Interviewer: A strand tyrosine, flanked by a glutamine and a lysine, marks this site on large ribosomal subunit protein bL21. The binder is a nanobody, numbered sequentially along its chain.

The target sequence is: MYAIVEIAGKQYKIEKDAKINVEKLDTGAEGTVVIDKILLYADGVDVLIGQPYLKNVNITAKVLDEVKGDKVRGIKFGKRKRHERTLGHRQTYSRILISELTVR

The starting nanobody is: QVQLVESGGGLVQAGGSLRLSCAASGRTDGILVTAWFRRAPGKEREFVAAIEASNGRTYYTDSVKGRFTISRDHAKNTVSLQMNSLRPEDTAVYYCAAIVYLGYPNRVEQSWGQGTRVTVSA

The two are predicted to dock like this:
């Protein structure tokens, strides 16, 4: 079974007990996050499709930590100015554990 | 990016049949689910039928079960909706939609067609 959800403006395919990296969450909060923008739920028997979002599906996730992605873009030769902050940028993600994924 | 184009809409008498087609183009290998929705005049858009790409399982809203059939054509990039025993209450604009897997970190994208009009006269 899986769900399609929207988190921080982006959509993801998730399953119960999955650990996924999502766009950094606003609050930086530790603990439980409720995922309320659910586009689709599929359990292998039925598919529930949101218009745009499902109301009768409960999804919660536990925020585990923050992780940095790989470097974006290569090294720029001869640059010693403000551009260095751009050169070494790594996106920060929130790593979350899908702890509850139930209908009703 | 996936683009969806519906065709096959038109005017039909009650009891008649129509076949809608949804042609997908672009990066179609990531399509997880293709679905049909409809919007009747003065109503909210509602789910009609869906097909999963990986296993071919089909799903229907109760009001069309036994009358409508969603299928994938041998062309692989086309999903069809065969609509039989049509009734005036089936009158709507029919939309094709797809959920497309983009990859890490489990990202997906939703794509919609522009719609095709179906009118069923008494």

What kind of evidence do we have?

Designer: The structures and outcomes are all computed, and none of these nanobodies has been made or assayed. Each round mutates the binder, starting from the best design so far, and is compared with that design.

Interviewer: What does N106→E + R107→W do in CDR3?

Designer: It ranks far lower. Beforehand, N106 hydrogen-bonds to the backbone of target K13, and R107 to that of target Q11. The mutant cannot be placed reliably on the target, so its contacts are unknown, and neither mutation can be blamed alone.

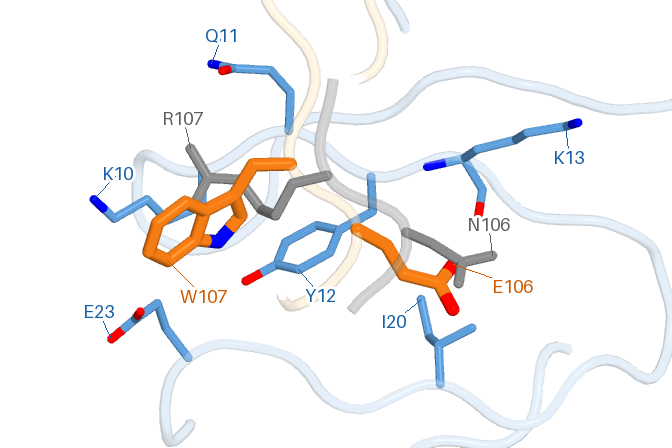
N106→E + R107→W, with old side chains gray, new ones orange, and target residues, including K10, Y12 and K13, blue. Throughout, dashed lines are the polar contacts of just the one model drawn; the text counts only contacts that most of the models share.

Interviewer: And R107→Y alone?

Designer: The predicted effect is neutral, so arginine stays. Tyrosine still lies against target K10 and Y12 and removes a positive charge beside that lysine, but it trades a hydrogen bond to the target's Q11 backbone for one to E23. These changes may cancel.

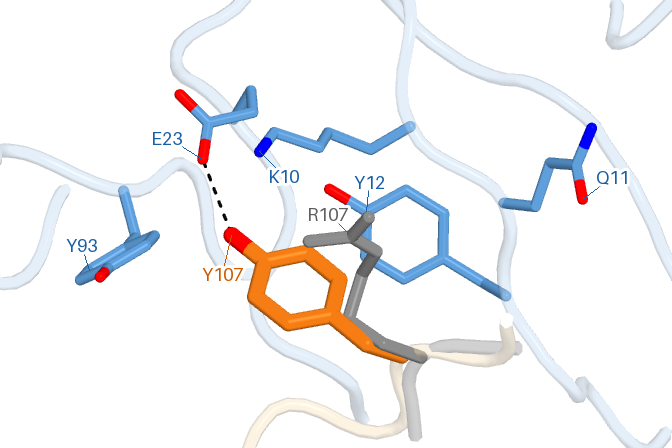
R107→Y beside target K10, Q11, Y12 and E23.

Interviewer: What about A50→K + Y59→F + Y104→R + N106→Q?

Designer: That is a far poorer predicted binder, with no dependable pose. The original residues span two target patches: A50 and Y59 sit by the stretch from D46 to I49, while Y104 and N106 hydrogen-bond to N21 and K13. The damage could arise at either.

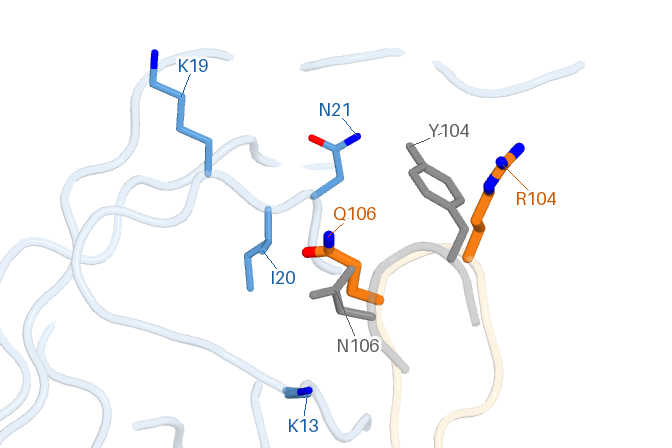
Y104→R + N106→Q near target K13, I20 and N21.

Interviewer: How does Y59→R fare in CDR2?

Designer: It is computed to be strongly favorable and is carried forward. Tyrosine rests on target D46 and V47, whereas arginine lies along V47 and L48. Binder A50 also takes over from F37 against target I49. A positive charge near the acidic D46 may help, though no salt bridge appears in this round.

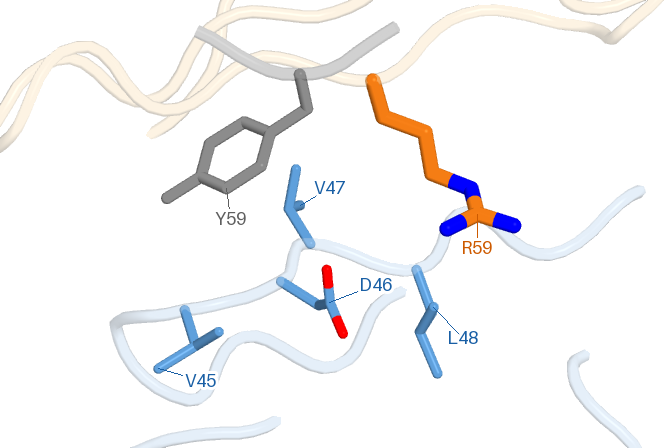
Y59→R alongside target D46, V47 and L48.

Interviewer: And next door, T58→A?

Designer: It ranks about the same and is left out. Threonine only grazes target V47, and alanine makes no lasting contact. Binder R59 gains a salt bridge to target D46, while R57 loses its hydrogen bond to target G44.

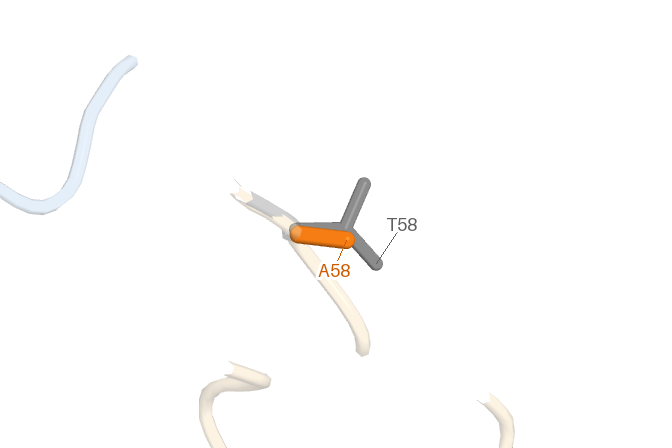
T58→A, with no target residue close enough to draw.

Interviewer: What happens with Y101→L + P105→G in CDR3?

Designer: The predicted effect is positive, and both are kept. Leucine meets target K13 as tyrosine does, and glycine gives up proline's faint touch on target Y12 and N21. Binder Y104 loses its hydrogen bond to N21, and V108 its packing on K13, so the contacts don't explain the gain. Glycine might let the loop relax, but neither mutation is isolated.

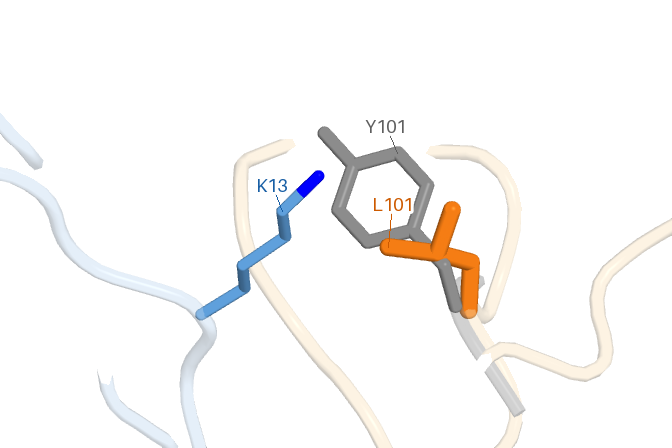
Y101→L next to target K13.

Interviewer: What about reversing a CDR2 charge with E52→R?

Designer: The ranking hardly moves, so glutamate remains. Its hydrogen bond to target Y2 gives way to arginine's contact with target A42 and a bond to the D43 backbone, apparently an even trade.

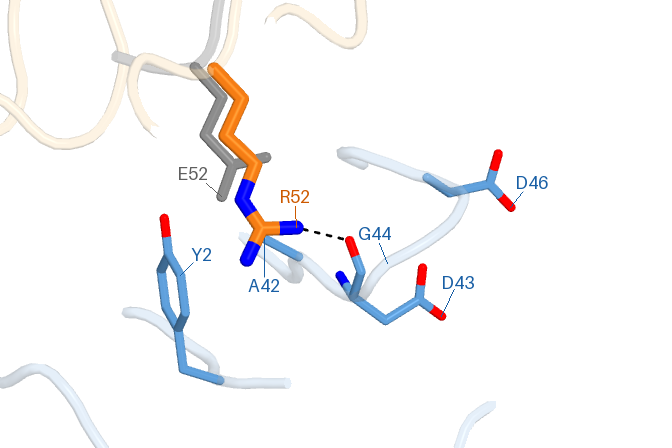
E52→R among target Y2, A42 and D43.

Interviewer: And Q110→T in CDR3?

Designer: It is computed to be neutral and is not adopted. Glutamine leans on target Q11, while threonine hydrogen-bonds to it through both backbone and side chain. Such bonds compete with water, which may limit their value.

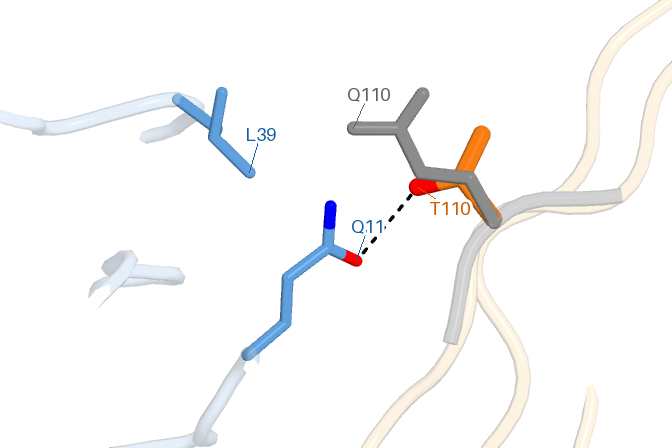
Q110→T near target Q11 and L39.

Interviewer: What does R57→F do in CDR2?

Designer: Predicted binding is essentially unchanged, and arginine stays. It hydrogen-bonds to the backbone of target G44 and touches V45, whereas phenylalanine simply lies against both. Binder L32 also gains contact with target K13. The added packing may offset the lost bond.

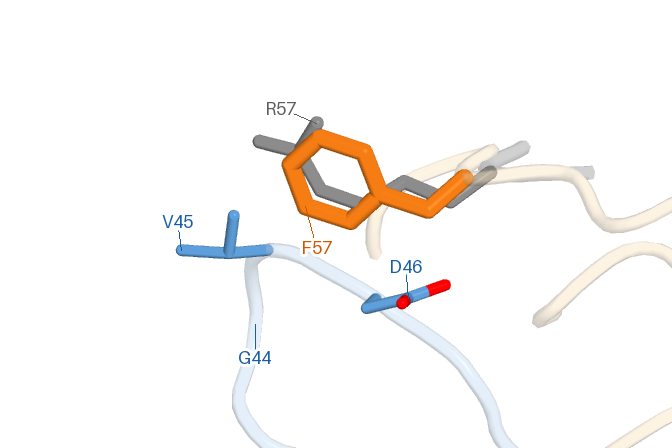
R57→F beside target G44, V45 and D46.

Interviewer: And combined, as R57→F + T58→V?

Designer: The pair ranks level with the best design so far and is set aside. Phenylalanine makes the same contacts as before, and valine, like threonine, only brushes target V47.

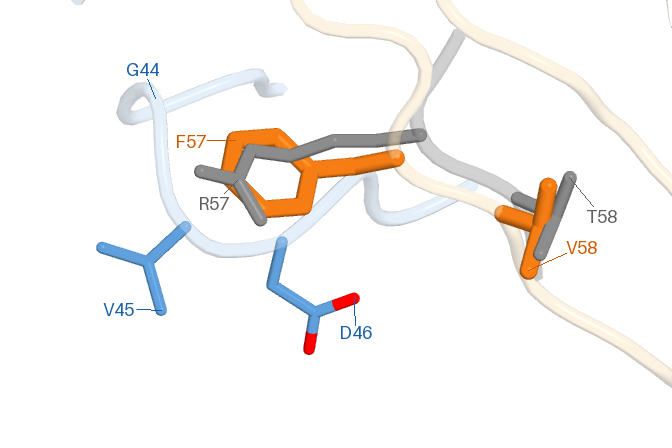
R57→F + T58→V by target G44, V45 and D46.

Interviewer: How about A50→Y in CDR2?

Designer: It is predicted to destabilize the complex, so alanine is retained. Alanine sits against target I49, and tyrosine reaches V47 as well. However, binder V33, F47 and E52 lose their contacts with target L40, Q51 and Y2, respectively. The large ring probably wedges the neighboring surfaces apart.

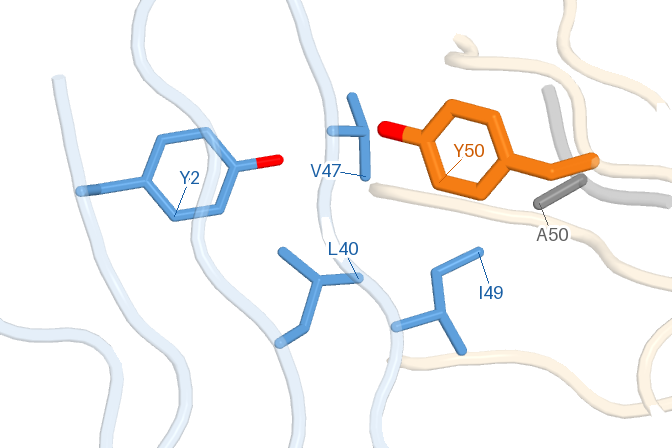
A50→Y among target Y2, L40, V47 and I49.

Interviewer: What comes of R59→Y + I99→Y + E109→D + Q110→N?

Designer: The net predicted effect is negligible, and none is kept. Y59 loses arginine's packing, only skimming target V47, while Y99 adds target L40 to the existing I4 contact. Position 109 stays marginal, and N110 hydrogen-bonds to target Q11 as binder R107 stops doing so. Gains could be masking losses.

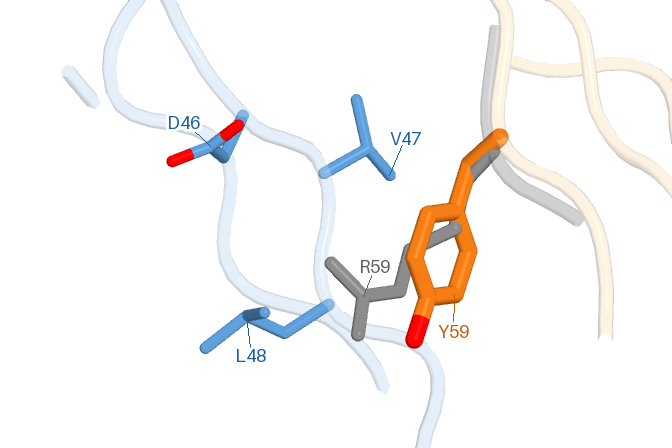
R59→Y alongside target D46, V47 and L48.

Interviewer: And N106→Y?

Designer: It ranks about equally, so asparagine stays. Tyrosine preserves the backbone pairing with target K13 and the contact with I20. It loses the side-chain bond to K13, but touches target Y12 and N21 and bonds to the latter's backbone. Asparagine itself therefore seems dispensable when the pairing survives.

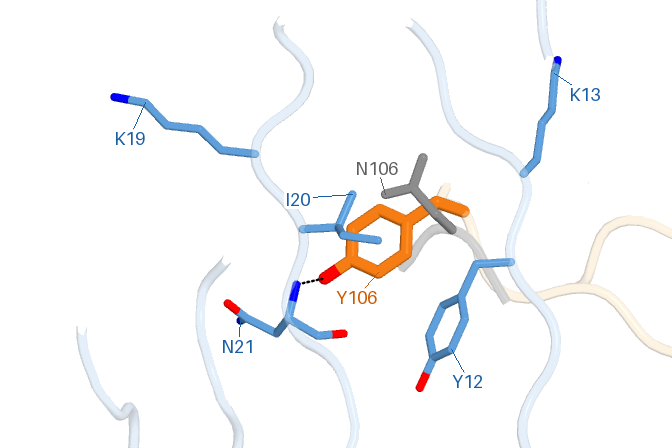
N106→Y amid target Y12, K13, I20 and N21.

Interviewer: What about R57→K?

Designer: It is neither a better nor a poorer predicted binder, and is dropped. Lysine keeps the contact with target V45 without bonding to G44, again suggesting that this bond matters little.

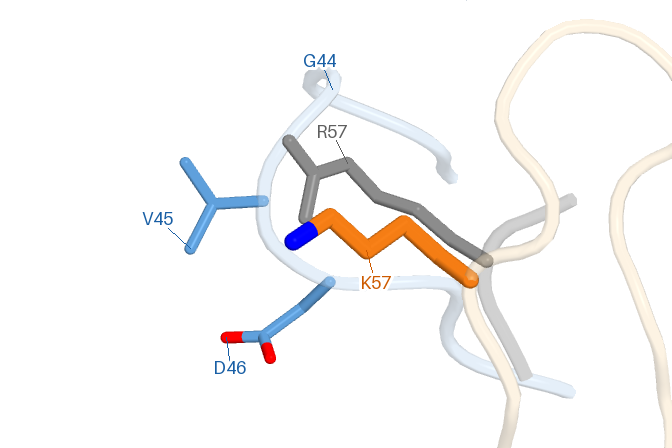
R57→K near target G44, V45 and D46.

Interviewer: How does I99→Y do by itself?

Designer: It is predicted to stabilize the complex and joins the best design so far. At this CDR3 position, isoleucine touches target I4, while tyrosine spans I4 and L40, plausibly covering that hydrophobic patch more fully. Binder F37 and V108 also regain their contacts with target I49 and K13. Its companions in the earlier combination probably offset this benefit.

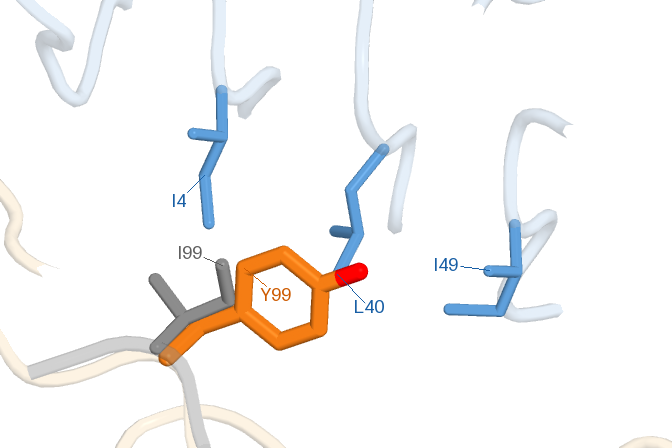
I99→Y with target I4, L40 and I49.

Interviewer: With that in place, what does E52→R do?

Designer: It is again computed to be neutral and is not kept. Arginine exchanges the bond to target Y2 for packing on A42 and D43 and a bond to the D43 backbone. Binder V33 also reaches target V47, to no evident advantage.

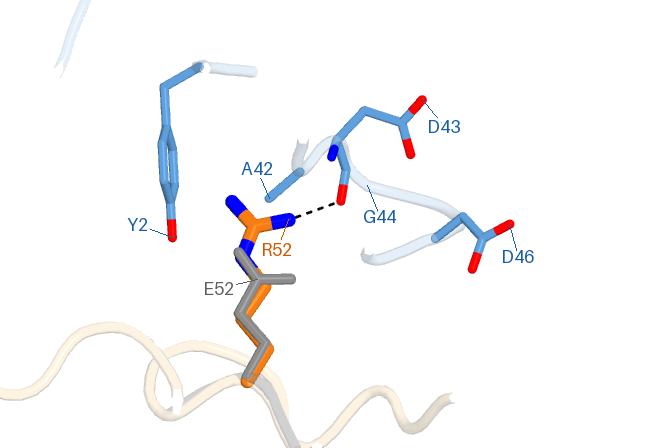
E52→R beside target Y2, A42 and D43.

Interviewer: And E52→R + R59→Y + L101→Y + Q110→T?

Designer: This ranks higher, and all four are carried forward. R52 replaces the bond to target Y2 with one to the D43 backbone and touches V47. Y59 gives up arginine's L48 contact and its salt bridge to target D46, present by this stage, but rests on D46 and V47. Both Y59 and binder R57 now bond to the backbone of target V45. Y101 keeps the contact with target K13, and T110 turns a faint touch on target Q11 into hydrogen bonds. The mutations may cooperate, but none can take the credit alone.

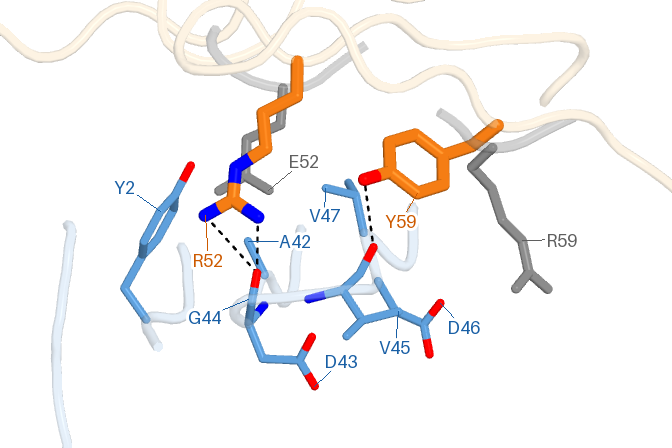
E52→R + R59→Y near target D43, V45, D46 and V47.

Interviewer: What does G105→L do?

Designer: The ranking is much the same, so glycine stays. It lies just within reach of target Y12 and N21, whereas leucine meets target Y93, a contact that seems to add little.

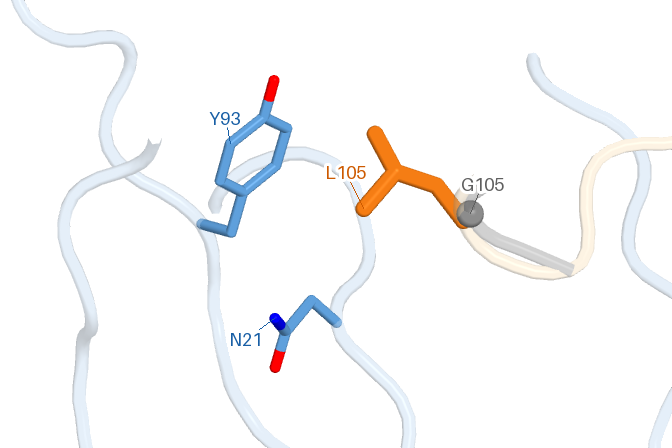
G105→L with target N21 and Y93.

Interviewer: Which design ranks highest overall?

Designer: The one that differs from the start by E52→R + I99→Y + P105→G + Q110→T. It ranks far above the starting nanobody, and its interface is predicted with confidence.

Its sequence is: QVQLVESGGGLVQAGGSLRLSCAASGRTDGILVTAWFRRAPGKEREFVAAIRASNGRTYYTDSVKGRFTISRDHAKNTVSLQMNSLRPEDTAVYYCAAYVYLGYGNRVETSWGQGTRVTVSA

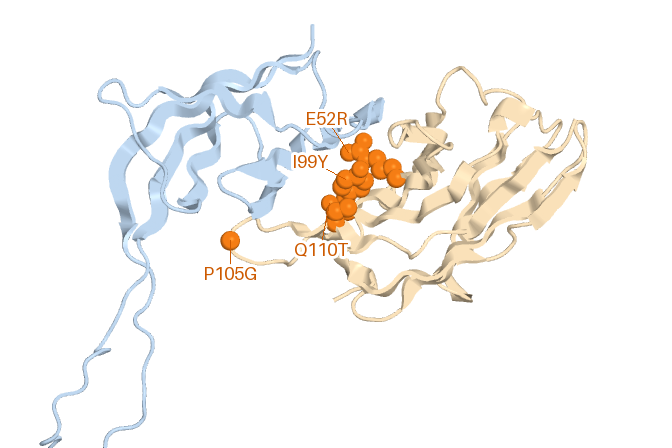
The whole final complex, with the target pale blue, the binder pale orange and side chains that differ from the start as orange spheres.

Interviewer: What does this target want from a binder?

Designer: The predictions favor a CDR3 that pairs with the target strand, backbone to backbone, through binder N106 and V108 opposite target K13 and Q11. Binder R107 and T110 add hydrogen bonds to Q11, and tyrosine is tolerated at 106 or 107.

They also favor covering the hydrophobic face, with tyrosine at binder position 99 over target I4 and L40, and a small residue at 50 alongside framework F37 and F47 around target I49. Target D43 and V45 offer backbone hydrogen bonds to binder R52, R57 and Y59, although 57 accepts other side chains, and the choice of arginine or tyrosine at 59 appears to depend on the surrounding sequence.

The predictions argue against a bulky ring at 50, and against the two combinations containing N106→E or N106→Q, whose individual culprits remain unknown. An extra contact alone is often not enough to improve predicted binding.